# Fitting an antibody Fv to the protein Q9LSS7

The starting design is an antibody Fv with no settled predicted position on its target, the protein with UniProt accession Q9LSS7. Every structure and every effect on binding described here comes from computer prediction, not measurement.

Target: MGNTSDDDKILSYEDVVLRRSDLDILNGPIFLNDRVIEFYLSFLSTVHSSTTISLIPPSIAFWISNCPDTEYLKDFMKPLNLRDKDLLILPVNDNSNVEVAEGGLHWSLLVYYKEANTFVHHDSYMGVNRWSAKQLFKAVSPFVSNGDASYKECTDTPQQKNGYDCGVFLLATARVICEWFSSGGMKNRDELWFANVKETVPDLVNHLREEILALIKKLMSESVSK

Starting design: VH: QVQLQESGPGLVKPSQTLSLTCSFSGFSLSTSGVGVGWIRQPSGKGLEWLAHIYWDDDKSYNPSLKSRLTISKDTSKNQVSLKITSVTAADTAVYFCARYPGSTFDYWGQGTLVTVSS VL: DIQMTQSTSSLSASVGDRVTITCRASQGIFNYLSWYQQKPGKAVKLLIYAASSLQSGVPSRFSGSGSGTDYTLTISSLQQEDFATYFCQQSYSTPYTFGQGTKLEIK

Modelled complex:
Amino acid sequence: MGNTSDDDKILSYEDVVLRRSDLDILNGPIFLNDRVIEFYLSFLSTVHSSTTISLIPPSIAFWISNCPDTEYLKDFMKPLNLRDKDLLILPVNDNSNVEVAEGGLHWSLLVYYKEANTFVHHDSYMGVNRWSAKQLFKAVSPFVSNGDASYKECTDTPQQKNGYDCGVFLLATARVICEWFSSGGMKNRDELWFANVKETVPDLVNHLREEILALIKKLMSESVSK
Amino acid sequence: QVQLQESGPGLVKPSQTLSLTCSFSGFSLSTSGVGVGWIRQPSGKGLEWLAHIYWDDDKSYNPSLKSRLTISKDTSKNQVSLKITSVTAADTAVYFCARYPGSTFDYWGQGTLVTVSS
Amino acid sequence: DIQMTQSTSSLSASVGDRVTITCRASQGIFNYLSWYQQKPGKAVKLLIYAASSLQSGVPSRFSGSGSGTDYTLTISSLQQEDFATYFCQQSYSTPYTFGQGTKLEIK
């Protein structure tokens, strides 16, 4: 439940405003919300600042997947300039009800890598978001390729150990892929980022909530210190 | 083909320690995201989750029993063990082990009956 | 602890019937719900995970549905081999609790 000091703004970071309740989410054994996910994706965008990487906010990815009008989708997508991107990071949520604003049940990650012309879906809960990921793939593919991009389900994706860490897996996987890309990307053509994700994400997930919380606290301190 | 087999003592006296071993094949605990868990079922009753252990040695225990439970693994032998200390008649049950690839138990052993009796 | 309730402990049906078994959680579990089948003398079998995902090798006559606190297992045309006890289980938060079971019997 909200509290009486509830949702005091604690930090403005890029286009994201964090509130006190978002710190509580990071501390608890509960789902990450859209704000925390968008915050960390914005942070990754800053750290891996490149005109060829785009980390799509959850609200934008959700809208793209659920847009009923093809002509409106074209107008919406044009300013995003996705055709010029070499790497796209797209959060996937299984919330199909546009009338409900609460977060979806499960988070996963869809990634496009232009050099391979391939979309890859990473799902930490046994592939349950496959349908949602395919809808997002179908909606985005015409705007990054001529509709000929491949779709791949990565079956080696690290699996979550509890019911509420799917968002943490999403963020950890996105971070590892961004680091892979920033380090030169595909050097051996047989395996994209898959080995890096498999080797790194399980350990990273164990303390990523604490890292994000520490990051937020550091940024809060810097915004006060003058 | 994933298979799991439980082994245990059959009969245990009150106050002693119950030791159970799960031997499995068709998968390995060297695989990221995979675990093995223990579930028990007293005669004519429902199922009760006891514990599970993951490939990275991360462990979870039923809080009501945590002080009496120890789960461990031997990856090279494809085995997972469970110990329950200070057993009473309430610990009489069929004990199952099952593979836990996260969020569900997808393959189960046939179970082994353990009776706690003087 | 999250309590899982199967309101019906026993259900009688005939071969060919459509059967529905229900399960209610004491709080939202966000589709972290599995259905299992248990027969005497046999290993427990996973049927459905994530509320609606069919486990490999399970006949398509089995399906799962639901959300929030209310979940349903459906057998579209009951077969002789489907007479068994069915359990739901939540895997959202420890302890991972089971429903008490619904025994499906021949009418």

Binder residues are marked VH or VL and numbered sequentially along each chain, not by an antibody scheme. Each round is compared with the reference, the best design so far.

## Round 1: CDR-L1 and CDR-L3

The VL F30->S + VL Y92->W change seems to do nothing for predicted binding. One loop loses an aromatic ring and the other gains a larger one, but the Fv remains unplaced, with no contacts to compare. The starting design stays the reference.

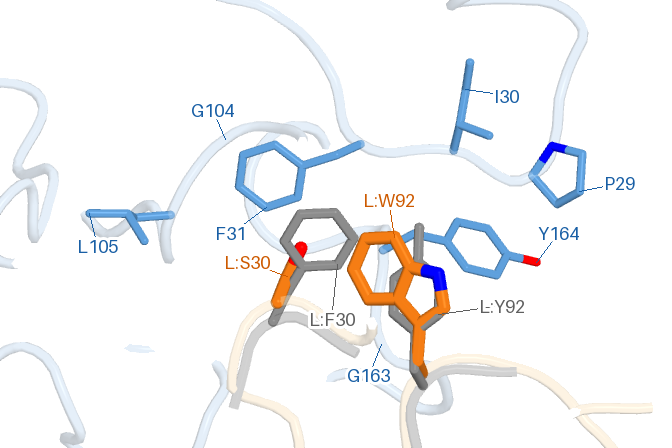
VL F30->S + VL Y92->W near target F31, L105 and Y164, with old side chains gray, new ones orange and target residues blue. Dashes in these pictures mark polar contacts in a single prediction; the description keeps to bonds found in a majority of the models.

## Round 2: CDR-H3 and CDR-L1

Adding VH G102->A + VL G28->R + VL F30->T is expected to leave binding equally poor. Two glycines acquire side chains and a ring gives way to a small polar group, yet no dependable arrangement emerges. None is kept.

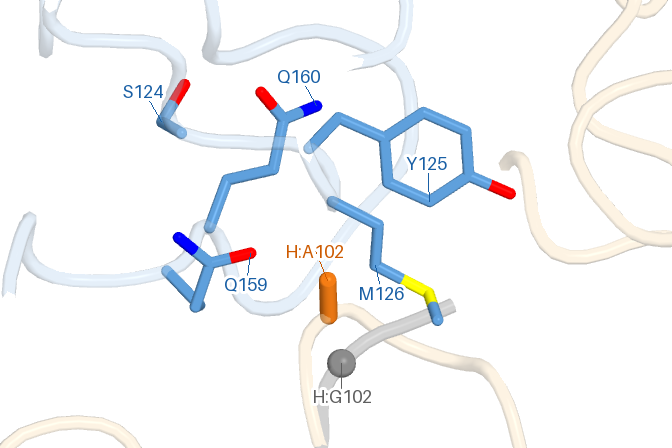
VH G102->A near target Y125, M126, Q159 and Q160.

## Round 3: CDR-H2, CDR-H3 and CDR-L2

VH H52->Y + VH Y100->L + VL A50->Y yields a far tighter predicted binder, which becomes the reference.

The Fv now has a defined site. VL Y50 hydrogen-bonds to target D94 and lies against target Y125 and V128, using a hydroxyl and a broad ring that alanine lacks. VH Y52 grazes target K161, while VH L100 makes no lasting contact. VL Y50 has the most evident role, but this round cannot apportion the credit.

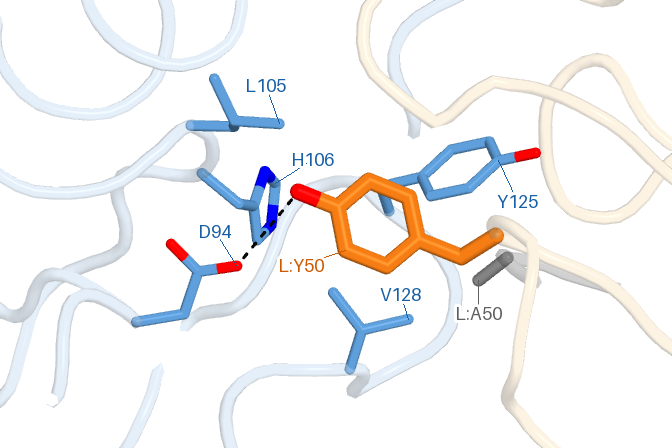
VL A50->Y near target D94, Y125 and V128.

## Round 4: CDR-H2, CDR-H3 and CDR-L1

The VH Y52->H + VH L100->Y + VL F30->S change seems to hurt predicted binding badly. It removes the VH tyrosine beside target K161 and the VL phenylalanine resting on target F31, and the complex loses definition. VL Y50 is still present, so it evidently cannot secure the site alone. The reference stands.

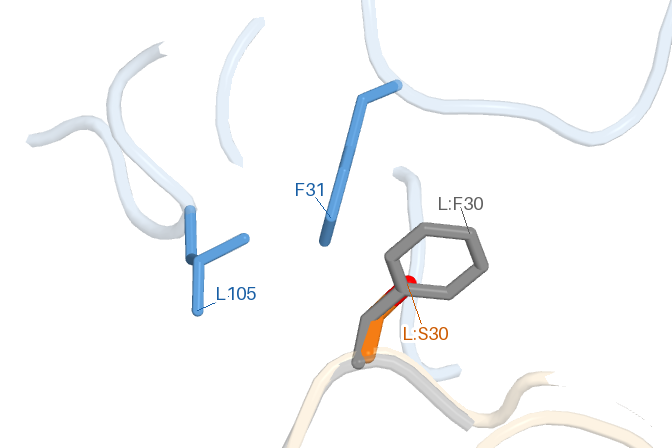
VL F30->S near target F31 and L105.

## Round 5: CDR-H2 and CDR-L1

Introducing VH D58->W + VL Y32->T should make binding far weaker, by prediction, and both are discarded.

In the reference, VH D58 forms a salt bridge with target K161. VL Y32 rests against target Y125 and G163 and hydrogen-bonds to target H106, Q160 and the G163 backbone. Tryptophan cannot supply the charge, nor threonine the reach, and either loss could explain why the Fv no longer settles.

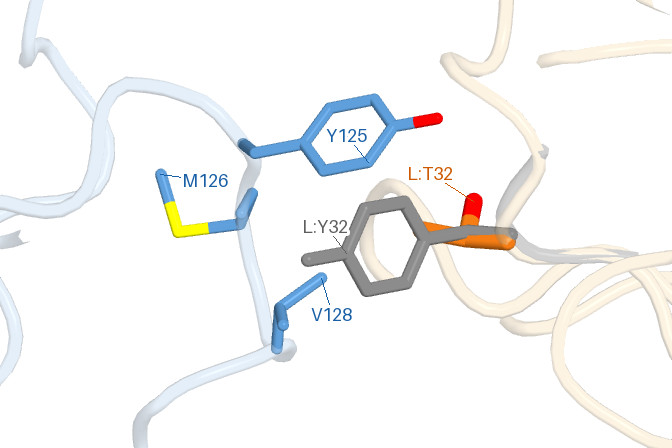
VL Y32->T near target Y125, M126 and V128, with the old binder superimposed on the new pose.

## Round 6: CDR-H3 and CDR-L2

VH G102->H + VL Y50->V gives a much looser modelled binder with no reliable placement. Valine lacks the hydroxyl that meets target D94 and the ring that covers target Y125 and V128. Histidine may also crowd the spot where VH G102 skims target Y125, Q159 and Q160. Neither is kept.

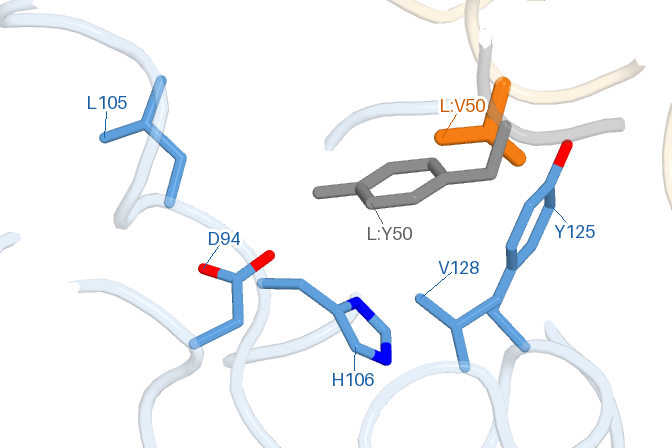
VL Y50->V near target D94, Y125 and V128.

## Round 7: CDR-H3 and CDR-L1

The VH L100->Y + VL F30->S change appears to help predicted binding greatly and is carried forward.

The restored VH Y100 lies against target K161, which leucine does not steadily reach. Aromatic rings are good partners for lysine's long, positively tipped side chain. VL S30 gives up the packing on target F31 and only brushes target L105. Elsewhere, VH Y54 and VH S103 gain hydrogen bonds to the target backbone at Q159 and Q160, respectively. Some contacts lapse, including hydrogen bonds from VH T104 to target Y125 and from VL Y32 to target G163.

This design differs from that of round 4 only at VH position 52, so tyrosine is strongly favored over histidine there, although its contact initially looks slight.

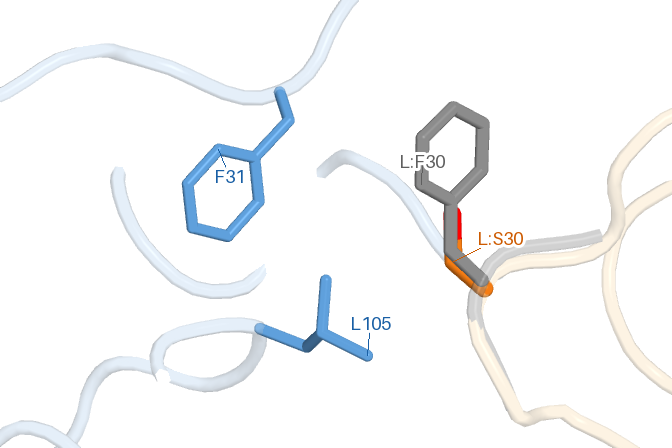
VL F30->S beside target F31 and L105.

## Round 8: CDR-H2, CDR-H3 and CDR-L1

Adding VH S60->Y + VH G102->A + VL G28->R is predicted to weaken binding sharply, and the Fv's position becomes uncertain. Of the original residues, only VH G102 touches the target, which makes its replacement a suspect without clearing the others. The reference is unchanged.

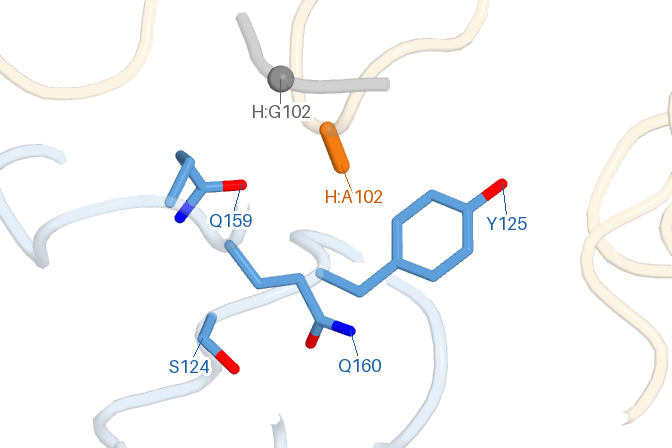
VH G102->A near target S124, Y125, Q159 and Q160.

## Round 9: CDR-H3

VH G102->A, applied alone, yields a far looser predicted binder and is dropped. In this reference, one added methyl group beside target Y125, Q159 and Q160 is enough to unsettle the complex. The loop, as it sits here, may need glycine's small size or backbone freedom.

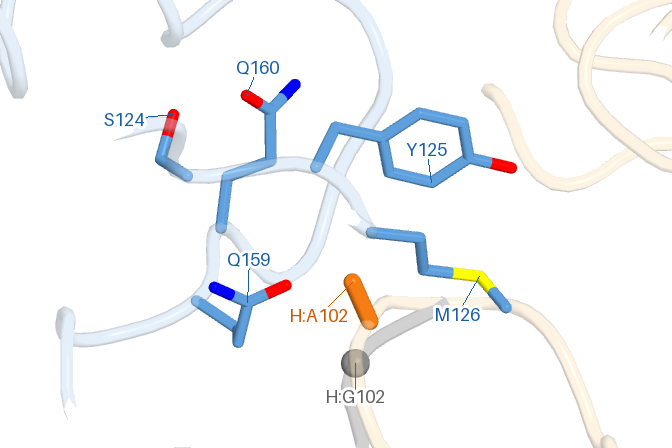
VH G102->A beside target Y125, M126, Q159 and Q160.

## Round 10: CDR-L2

The VL Y50->V + VL S53->W change looks very harmful to predicted binding and is not retained. The tyrosine serving target D94, Y125 and V128 is removed, while a bulky ring replaces a serine that just reaches target V128. As in round 6, no clear placement survives. This suggests that VL Y50 matters, though neither round tests its loss alone.

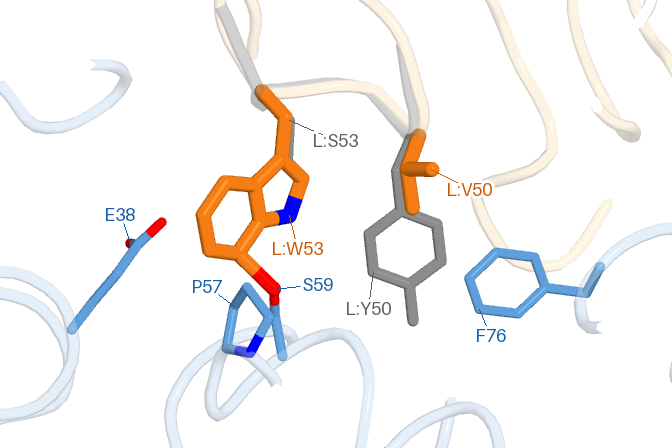
VL Y50->V + VL S53->W near target E38, P57, S59 and F76, with the old binder superimposed on the new pose.

## Round 11: CDR-H3 and CDR-L1

Adding VH G102->A + VL G28->R + VL N31->K should make predicted binding slightly tighter, and all three enter the reference.

VH A102 now nestles against target Y125 and Q159, and VL R28 lightly meets the oppositely charged target E102. VL K31 trades asparagine's packing on target L105 for a glancing contact with target D94. The backbone hydrogen bonds gained in round 7 disappear, and VH S103 bonds to target Y125 instead.

Alanine's effect therefore depends on the surrounding sequence. The VL replacements may shift the fit enough to admit it, but the contacts do not show how.

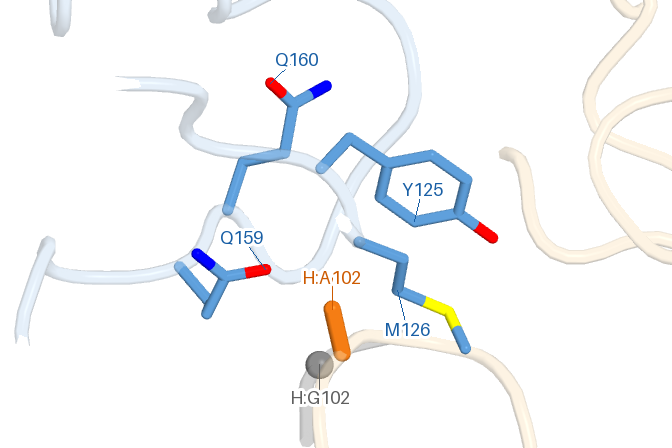
VH G102->A with target Y125, M126, Q159 and Q160.

## Round 12: CDR-H1, CDR-L1 and CDR-L3

VH G33->S + VL S30->T + VL K31->T + VL S93->N yields a slightly tighter computed binder, the next reference.

VH S33 hydrogen-bonds to target D156, offering a hydroxyl where glycine makes no steady contact. VL T30 finds new packing against target G103 and G104, and VL N93 extends a faint contact with target Y164 to N162. In exchange, VL T31 leaves target D94, and VL Y32 loses its hydrogen bond to target H106. These offsets may explain the modest gain.

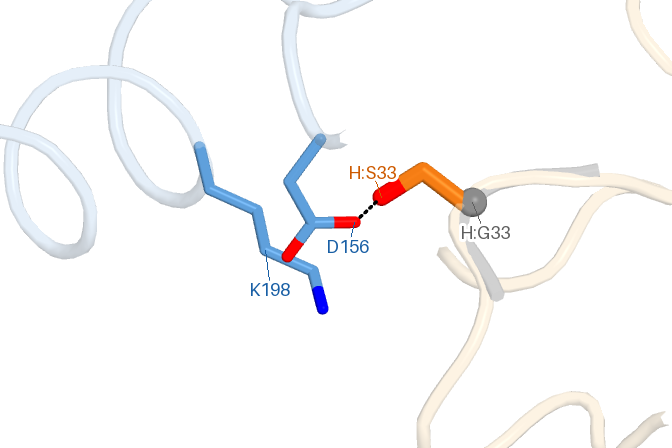
VH G33->S near target D156 and K198.

## Round 13: CDR-H2 and CDR-L1

The VH D57->K + VL T31->H change seems to help predicted binding a little, and both are kept. The ring of VL H31 reaches the nonpolar target L105, which threonine does not. VH position 57 has no persistent contact before or after. The new packing is the simpler explanation, though a longer-range effect of reversing the charge remains possible.

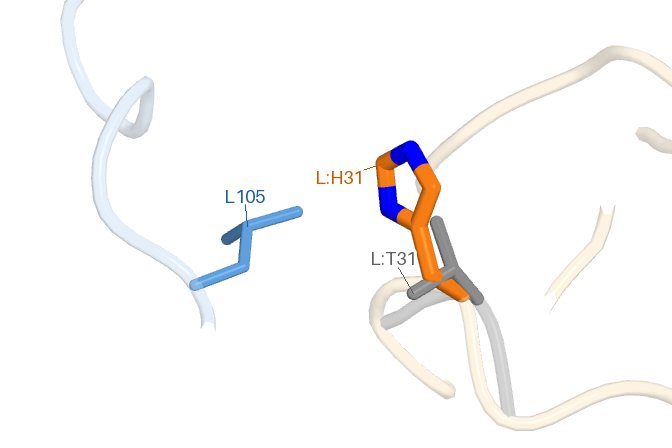
VL T31->H beside target L105.

## Round 14: CDR-H3, VL framework and CDR-L3

Introducing VH A102->L + VL Y49->I + VL S91->L is expected to make binding much weaker, so the reference holds.

All three replacements fall on one patch. VH A102 fits against target Y125, M126 and Q159, VL Y49 covers target M126 and V128, and VL S91 hydrogen-bonds to target Y125. The branched, nonpolar newcomers remove a ring and that bond and may overfill the space. The Fv no longer takes up a definite position.

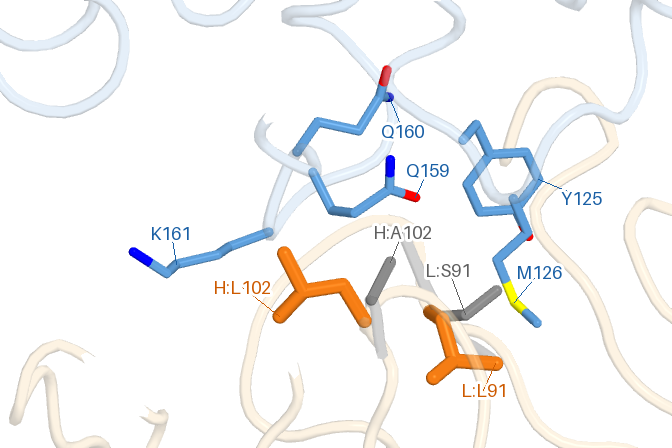
VH A102->L + VL S91->L near target Y125, M126, Q159 and K161.

## What the target asks of a binder

The best design is that of round 13, which has a well-defined modelled interface and is predicted to bind far better than the start. It carries VH G33->S + H52->Y + D57->K + G102->A and VL G28->R + F30->T + N31->H + A50->Y + S93->N.

Final design: VH: QVQLQESGPGLVKPSQTLSLTCSFSGFSLSTSSVGVGWIRQPSGKGLEWLAYIYWDKDKSYNPSLKSRLTISKDTSKNQVSLKITSVTAADTAVYFCARYPASTFDYWGQGTLVTVSS VL: DIQMTQSTSSLSASVGDRVTITCRASQRITHYLSWYQQKPGKAVKLLIYYASSLQSGVPSRFSGSGSGTDYTLTISSLQQEDFATYFCQQSYNTPYTFGQGTKLEIK

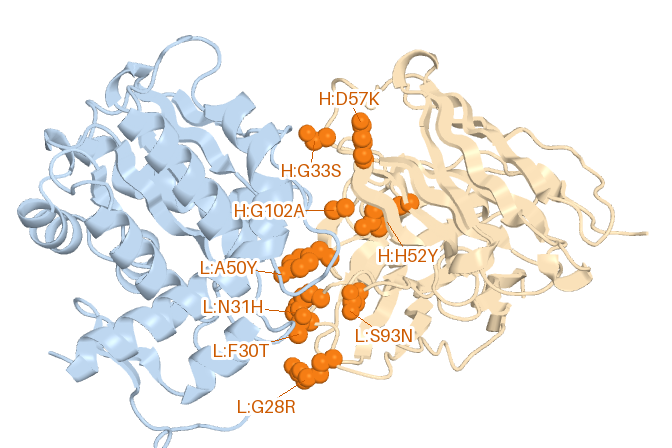
The final complex, with the target pale blue, the binder pale orange and side chains that differ from the start as orange spheres.

The predictions favor a binder that holds two neighboring patches. Around target K161, they favor aromatic rings at VH Y52, Y54 and Y100, with an acidic partner at VH D58 and a hydrogen bond from VL Y96 to the lysine's backbone. Of these, VH Y52 has the most direct support. Across target Y125, M126 and V128, they favor tyrosines at VL positions 32, 49 and 50, with small hydroxyl-bearing residues at VL S91 and VH S103 bonding to target Y125.

At the rim, smaller predicted gains accompany a hydroxyl at VH position 33 for target D156, a positive charge at VL 28 for target E102, a ring at VL 31 for target L105 and an amide at VL 93 for target Y164. None is tested alone.

The predictions argue against stripping the central tyrosines or VH D58, and against bulk at VH position 102 or VL position 91, although these warnings come mostly from combined replacements. VH position 102 appears best kept small, and even alanine suits it only in some sequence backgrounds.